Binder design against a Halosimplex PemK/MazF toxin

The binder covers a surface built from loops, strands and a helix of a type II toxin-antitoxin system PemK/MazF family toxin from Halosimplex. It is a 63-residue minibinder that lays two helices across this mix of nonpolar and polar side chains. All structures and binding outcomes here are computer predictions, not measurements.

Target: MSEHLRCEVVTHPAIFQSYNRPYVIVSQSANPDYPDQQIALGISTTNAQDSIPISADDWEVGQLSKQSYIVPRYPTVLSATNINHTVGALSQQVVDEAVEALSETIGYS

Starting binder: SMTLEEKFKAFDLLMEQIELTEKVFVSAFRKAGVSEEIIKKLENFFDEIVKDKREAFIKDISQ

Predicted structure:
Amino acid sequence: MSEHLRCEVVTHPAIFQSYNRPYVIVSQSANPDYPDQQIALGISTTNAQDSIPISADDWEVGQLSKQSYIVPRYPTVLSATNINHTVGALSQQVVDEAVEALSETIGYS
Amino acid sequence: SMTLEEKFKAFDLLMEQIELTEKVFVSAFRKAGVSEEIIKKLENFFDEIVKDKREAFIKDISQ
């Protein structure tokens, strides 16, 4: 069983499993009630509303080939079993920024 | 391109994925000790996502 750490950027099939796309893991530890599920935010090449741009300095390891954005408004869970591979890892700072944006959308004060 | 039947199946899978995501979030928030007031806000957040995706789906199949 693959385990992935917070801030890792991985590829995983989209909901319909037609194409793999990148996601950043934002959960810190496994939830024992859902041990195969990890909370993640999608990464897109489209600068949509409230998306957070990823700069070159935000990569601790690895990169994506195109300018990319963390998309916090539609969080998801990934099946750890279905994760394809690890692209790299983003800084804690940019991931914290994305999680703060999600928290504001939820209305968590 | 997708047939109408394939679009309905894909939409059902999307709804199941959103439901699973909500359950995992609610479980995680409760384990972290957040109040039931916050849990309600989280549930409302996912309700809005479902509403948005249903509206988009209806537009997609109404061409």

Changed residues always belong to the binder, and the residues they touch to the target. Each variant is made from and compared with the current lead, initially the starting binder.

1. Q: In the first helix, Leu14 grazes target Ile15 and Phe16, Lys23 grazes Tyr34, and Ala28 grazes Asn31. What do Leu14→Ser, Lys23→Arg and Ala28→Ser do?
A: Predicted affinity is about unchanged, and the lead stays. Ser14 rests against Phe16, Arg23 still grazes Tyr34, and Ser28 hydrogen-bonds to Asn31. Binder Ser27 loses its bond to Asp33 and Lys53 leaves Tyr74, so gains and losses may cancel.

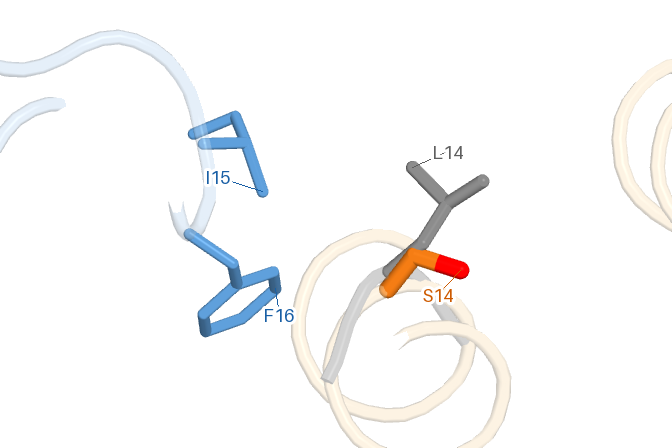
Leu14→Ser near target Ile15 and Phe16, with the old side chain gray, the new one orange and target residues blue. Dashes in these pictures mark polar contacts in a single prediction; the text counts only contacts that most of the models share.

2. Q: Val24 nestles among target Tyr34, Gln37, Ile39 and Val77. Lys31 touches Asn31 and Pro32 and forms a salt bridge with Asp33, while Phe46, in the second helix, lies against Pro75. How do Val24→Met, Lys31→Tyr and Phe46→Val fare?
A: Predicted affinity falls sharply, and the binder cannot be placed reliably. Methionine may crowd valine's niche, and tyrosine lacks the charge for a salt bridge, but the effects cannot be separated.

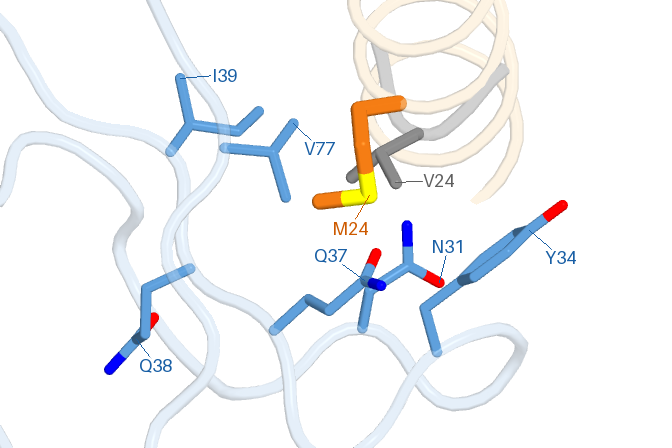
Val24→Met with target Tyr34, Gln37, Ile39, Val77 and neighbors.

3. Q: Phe11 has no lasting target contact, and Lys41 hydrogen-bonds to the backbone of Gly107. What follows from Phe11→His and Lys41→Tyr?
A: The variant comes out behind in the prediction. His11 makes no steady contact either, Tyr41 only brushes Gly107, and binder Phe25 loses Leu102. Lysine's flexible reach may suit that backbone site better than a rigid ring.

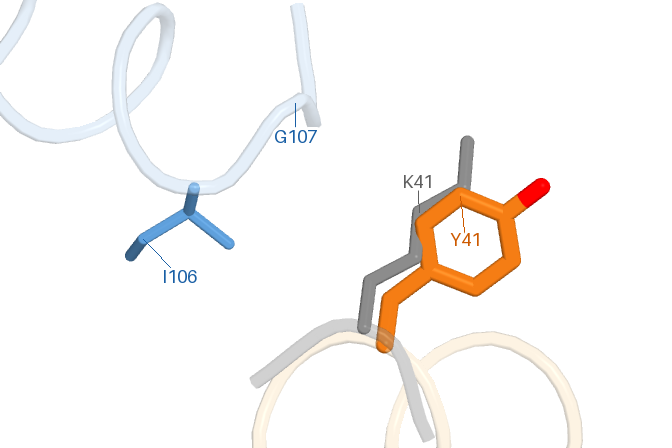
Lys41→Tyr beside target Ile106 and Gly107.

4. Q: Ala10 touches target Phe16, while Ser27 hydrogen-bonds to Asn31 and Asp33 and rests on Tyr34. What happens with Ala10→Phe and Ser27→Leu?
A: The variant is much less likely to bind, by the model, and its position is uncertain. Leucine cannot replace serine's hydrogen bonds, and either larger side chain could crowd the interface.

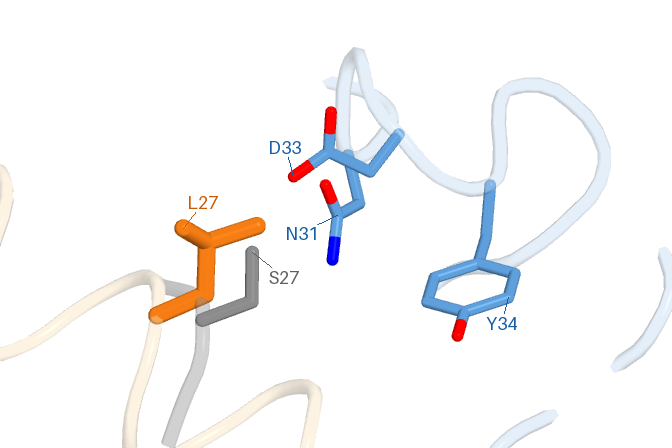
Ser27→Leu beside target Asn31, Asp33 and Tyr34.

5. Q: Val24 sits in its niche, flanked by Lys23 and Ala28, which scarcely reach the target. What is the effect of Lys23→Gly, Val24→Ala and Ala28→Ile?
A: Predicted affinity decreases greatly, with no dependable arrangement of the complex. Alanine probably underfills the niche, glycine tends to loosen helices, and isoleucine adds bulk near target Asn31. Any of these could contribute.

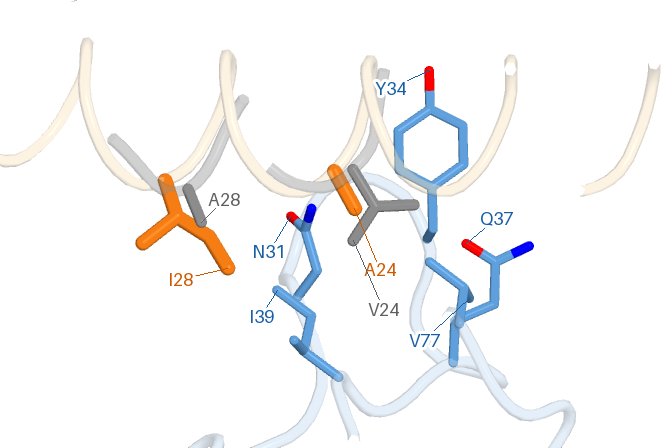
Val24→Ala and Ala28→Ile with target Asn31, Tyr34, Gln37, Ile39 and Val77.

6. Q: Phe25 lies on a nonpolar patch of target Ile39, Pro75 and Leu102, and Lys23 skims Tyr34. Where do Lys23→Phe and Phe25→Val leave the design?
A: It comes out far behind in the prediction, without a trustworthy placement. Valine may be too short to cover the patch, though the new ring at 23 could share the blame.

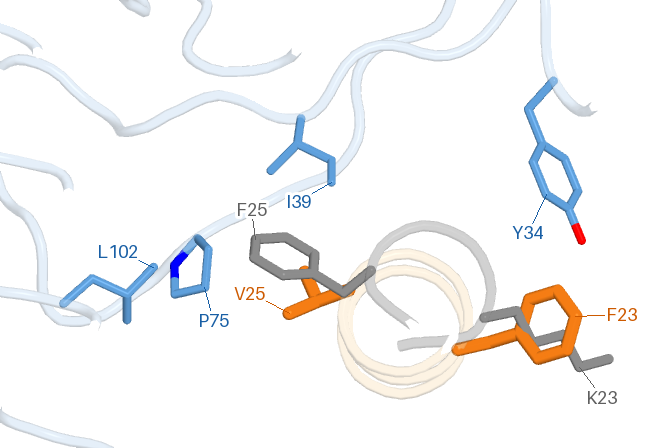
Phe25→Val and Lys23→Phe with target Tyr34, Ile39, Pro75 and Leu102.

7. Q: Gln17 touches target Ile15 and hydrogen-bonds to Thr76 and the Val77 backbone. Ala10 meets Phe16, and Leu20 lies against Tyr34 and Val77. What do Ala10→Trp, Gln17→Leu and Leu20→Met bring?
A: The combination is expected to reduce affinity greatly. Trp10 adds Ile15 to its contacts and Met20 adds Gln37, but Leu17 keeps only Ile15, and binder Lys41 loses its bond to Gly107. The extra packing apparently cannot make up for the missing hydrogen bonds.

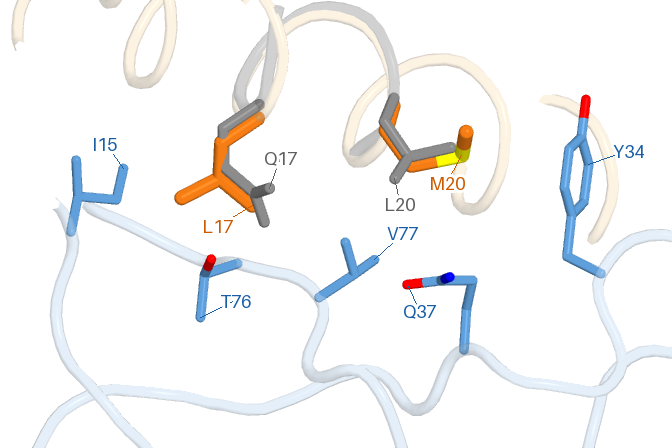
Gln17→Leu and Leu20→Met with target Ile15, Tyr34, Gln37, Thr76 and Val77.

8. Q: Phe45 presses against target Pro75, Leu102, Thr105 and Ile106, while Lys23 skims Tyr34. How does the design respond to Lys23→Leu and Phe45→His?
A: Predicted affinity falls. Leu23 remains marginal. His45 keeps Thr105 and Ile106 and hydrogen-bonds to the Arg73 backbone, but gives up Pro75 and Leu102. A smaller, polar ring probably suits this greasy surface less well.

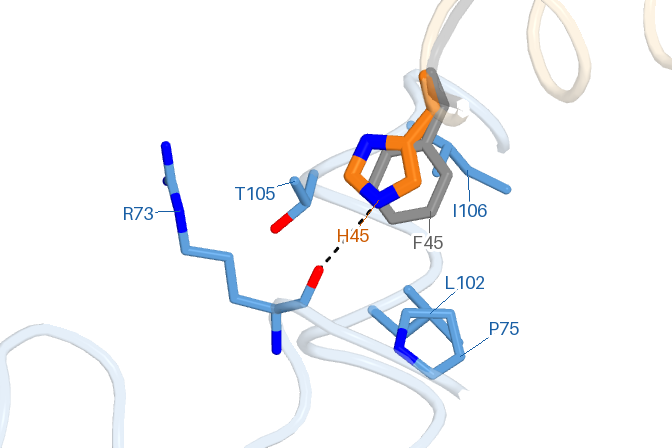
Phe45→His among target Arg73, Pro75, Leu102, Thr105 and Ile106.

9. Q: Leu42 touches target Ile106, Phe46 touches Pro75, and Val24 occupies its niche by Ile39. What comes of Val24→Met, Leu42→Asn and Phe46→Trp?
A: By the model, binding becomes far less likely, and no clear docking emerges. Met24 again accompanies a large loss, but never appears alone. Polar asparagine beside Ile106, or tryptophan's bulk, could also be responsible.

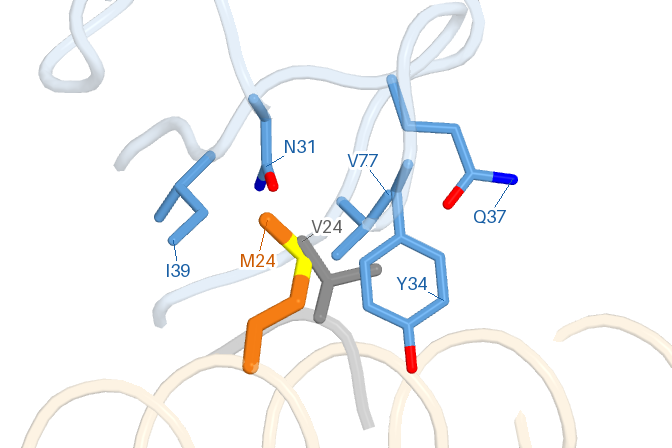
Val24→Met with target Asn31, Tyr34, Gln37, Ile39 and Val77.

10. Q: Leu20 contacts target Tyr34 and Val77, and Lys53 lies along Tyr74. What do Leu20→Ile and Lys53→Asn do?
A: Predicted affinity decreases steeply. Ile20 loses Tyr34 and only grazes Val77, Asn53 has no lasting contact, and binder Ile49 also leaves Tyr74. Isoleucine branches closer to the backbone than leucine, and asparagine is shorter than lysine, so both may fall short of their partners.

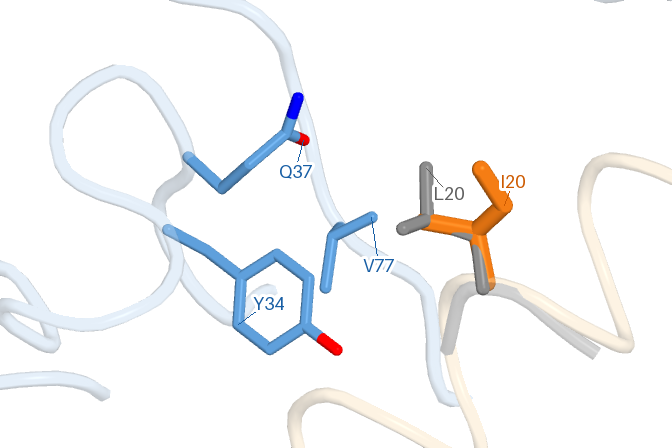
Leu20→Ile near target Tyr34, Gln37 and Val77.

11. Q: Leu20 meets target Tyr34 and Val77, Leu42 meets Ile106, and Phe46 meets Pro75. How do Leu20→Tyr, Leu42→Thr and Phe46→Leu turn out?
A: The prediction puts this variant far behind and leaves its placement in doubt. Tyrosine may not fit leucine's space, while the smaller residues at 42 and 46 could thin the second helix's nonpolar face.

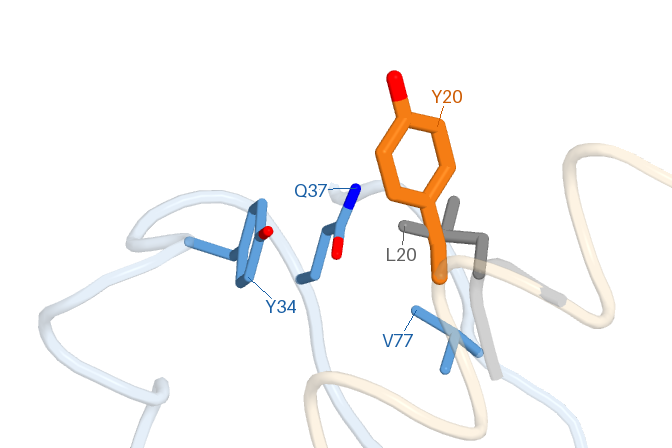
Leu20→Tyr near target Tyr34, Gln37 and Val77.

12. Q: Along the second helix, Leu42, Phe46 and Ile49 touch target Ile106, Pro75 and Tyr74, respectively. What follows from Leu42→Phe, Phe46→Pro and Ile49→Gly?
A: These changes are expected to reduce affinity severely, and the complex has no reliable structure. Proline interrupts helical hydrogen bonding and glycine adds flexibility, so the helix itself may suffer.

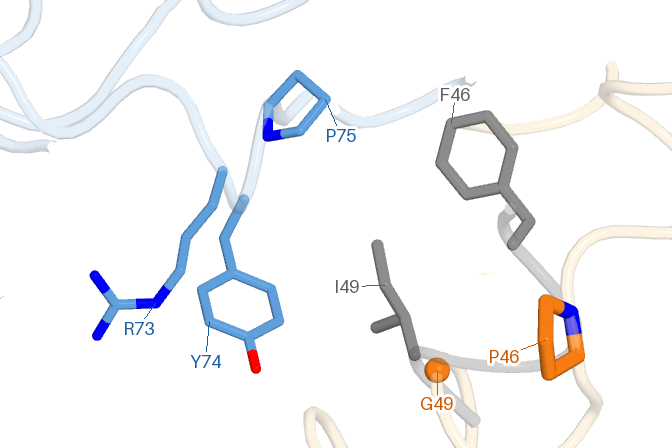
Ile49→Gly and Phe46→Pro beside target Arg73, Tyr74 and Pro75.

13. Q: Ser27 bonds to target Asn31 and Asp33 next to Tyr34, and Ile49 rests on Tyr74. What happens with Ser27→Lys and Ile49→Val?
A: Predicted affinity falls a long way, and the binding position is unresolved. Although lysine complements Asp33 in charge, it may be too long for serine's spot, echoing Leu27 in variant 4. The shorter Val49 may contribute too.

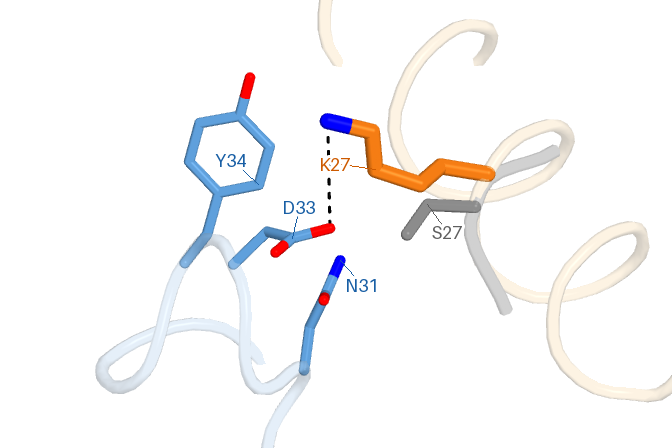
Ser27→Lys beside target Asn31, Asp33 and Tyr34.

14. Q: Leu13 grazes target Ile15, Lys31 touches Asn31 and Pro32 while pairing with Asp33, and Phe57 has no lasting contact. What is the effect of Leu13→Ala, Lys31→Arg and Phe57→His?
A: Predicted affinity rises, and this becomes the current lead, with all three changes carried forward. Arg31 keeps Pro32 and the Asp33 salt bridge, though not Asn31. Ala13 and binder Lys9 now touch Phe16, while His57 makes no steady contact. Arginine's broad charged group may suit Asp33, or alanine may let the helix settle against Phe16; neither is tested alone.

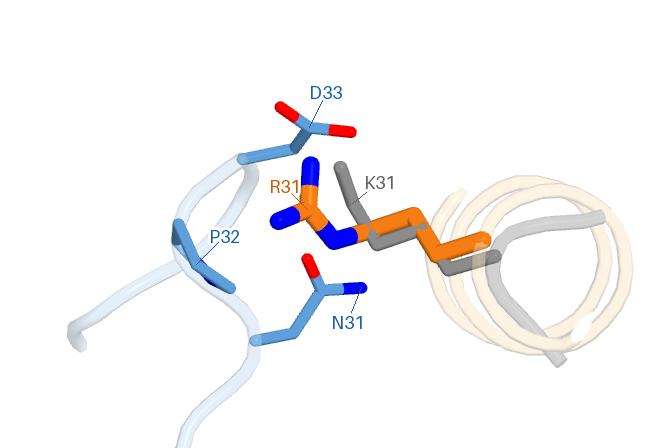
Lys31→Arg beside target Asn31, Pro32 and Asp33.

15. Q: Arg31 now touches target Pro32 and pairs with Asp33, Lys23 skims Tyr34, and Ile49 contacts Tyr74. How do Lys23→Phe, Arg31→Asn and Ile49→Asp fare?
A: The variant is far less likely to bind, by the model, which cannot place it with confidence. Neutral asparagine cannot form the salt bridge, and aspartate puts a charge where a nonpolar chain lay. Phe23 also featured in an earlier loss.

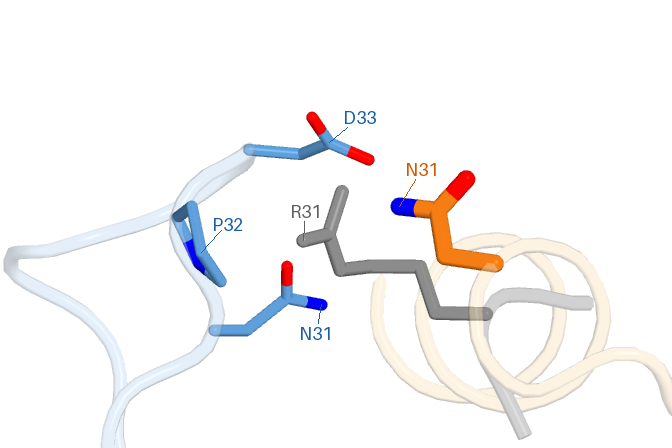
Arg31→Asn, laid onto the earlier design's pose, with target Asn31, Pro32 and Asp33.

16. Q: Gln17 touches target Ile15 and bonds to Thr76 and the Val77 backbone, while Phe25 covers Ile39, Pro75 and Leu102. What do Gln17→Asn and Phe25→Met bring?
A: The prediction is about level, so the lead is kept. Asn17 preserves glutamine's contacts. Met25 holds Ile39 and Pro75 but not Leu102, and binder Val24 loses Val77. Keeping an amide at 17 and a sizeable nonpolar chain at 25 seems sufficient, in contrast to the earlier leucine and valine.

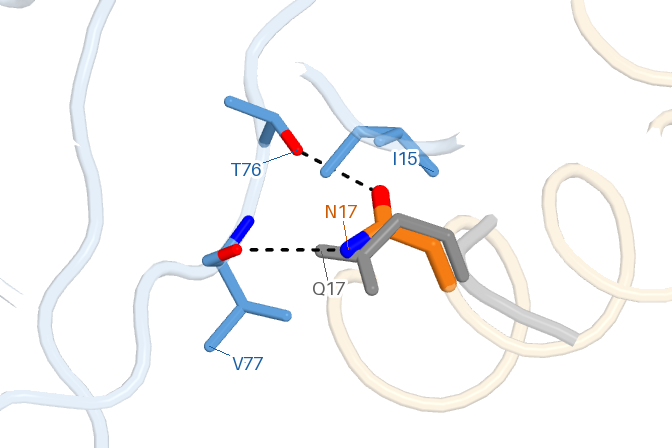
Gln17→Asn with target Ile15, Thr76 and Val77.

17. Q: Leu20 lies against target Tyr34 and Val77, Lys23 skims Tyr34, and Phe46 touches Pro75. What comes of Leu20→Met, Lys23→Ile and Phe46→Leu?
A: Predicted affinity decreases markedly, with no settled binding position. Every replacement of Leu20 or Phe46 has accompanied a large loss, suggesting that their shapes matter, though always alongside other changes.

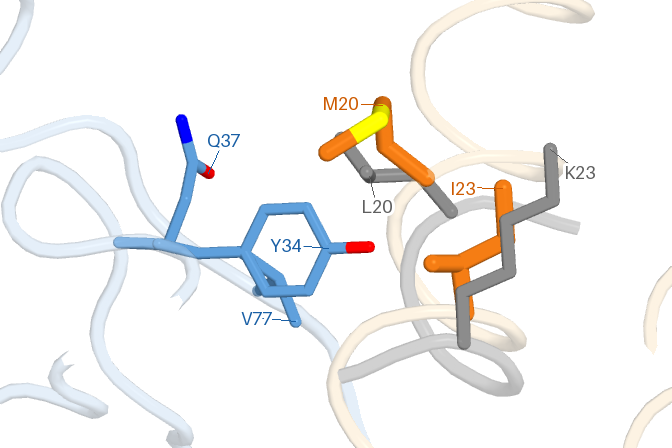
Leu20→Met and Lys23→Ile near target Tyr34, Gln37 and Val77.

18. Q: Ile18 has no lasting target contact, and Lys53 lies along Tyr74. Where do Ile18→Thr and Lys53→Tyr leave the design?
A: It comes out ahead in the prediction and becomes the current lead, keeping both changes. Tyr53 rests on Tyr74, while Thr18 makes no steady contact. Binder Asp52 gains a salt bridge with Arg73 and a hydrogen bond to Tyr74, and Phe46 leaves Pro75. Ring-to-ring packing may steady this end of the helix, although a contribution from Thr18 cannot be excluded.

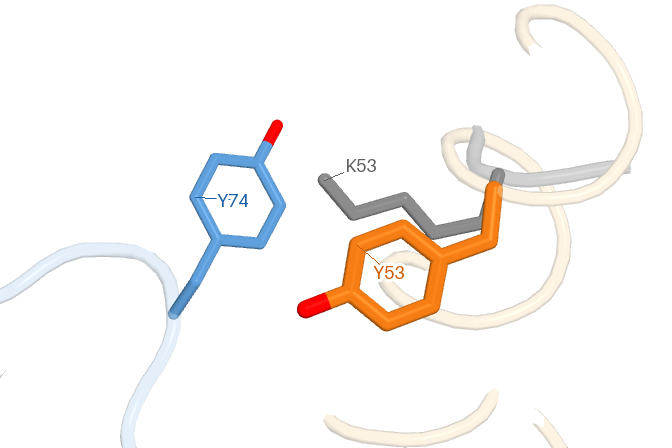
Lys53→Tyr beside target Tyr74.

The best design overall is variant 18, which carries Leu13→Ala, Ile18→Thr, Lys31→Arg, Lys53→Tyr and Phe57→His. Its predicted affinity is far above the starting binder's, and its interface is modelled with confidence.

Final binder: SMTLEEKFKAFDALMEQTELTEKVFVSAFRRAGVSEEIIKKLENFFDEIVKDYREAHIKDISQ

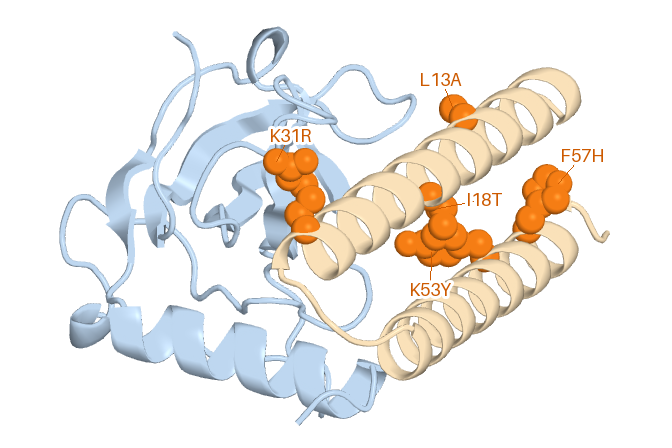
The final complex, with the target pale blue, the binder pale orange and side chains that differ from the start as orange spheres.

What does this target want? The predictions favor closely fitted nonpolar side chains in the center: binder Leu20 and Val24 against target Tyr34 and Val77, phenylalanine or methionine at 25 over Ile39 and Pro75, and Leu42 and Phe45 against Ile106. Binder Phe29, Val34 and Ile38 also meet target Tyr108 in the final design.

Around this center, they favor an amide at binder position 17 and threonine at 21 for the target's Thr76–Val77 strand, a small serine at 27, a positive charge at 31 (arginine in the best design) for Asp33, and Lys41 for the Gly107 backbone. Binder Ile49, Asp52 and Tyr53 engage target Tyr74, with Asp52 also pairing with Arg73.

The predictions disfavor reshaping positions 20 and 24, enlarging 27, neutralizing 31, putting polar residues at 42 or 45, and placing glycine or proline within the helices. Phe46 seems worth keeping even though it ends without its Pro75 contact. Since every variant combines changes, each single-position preference remains an inference.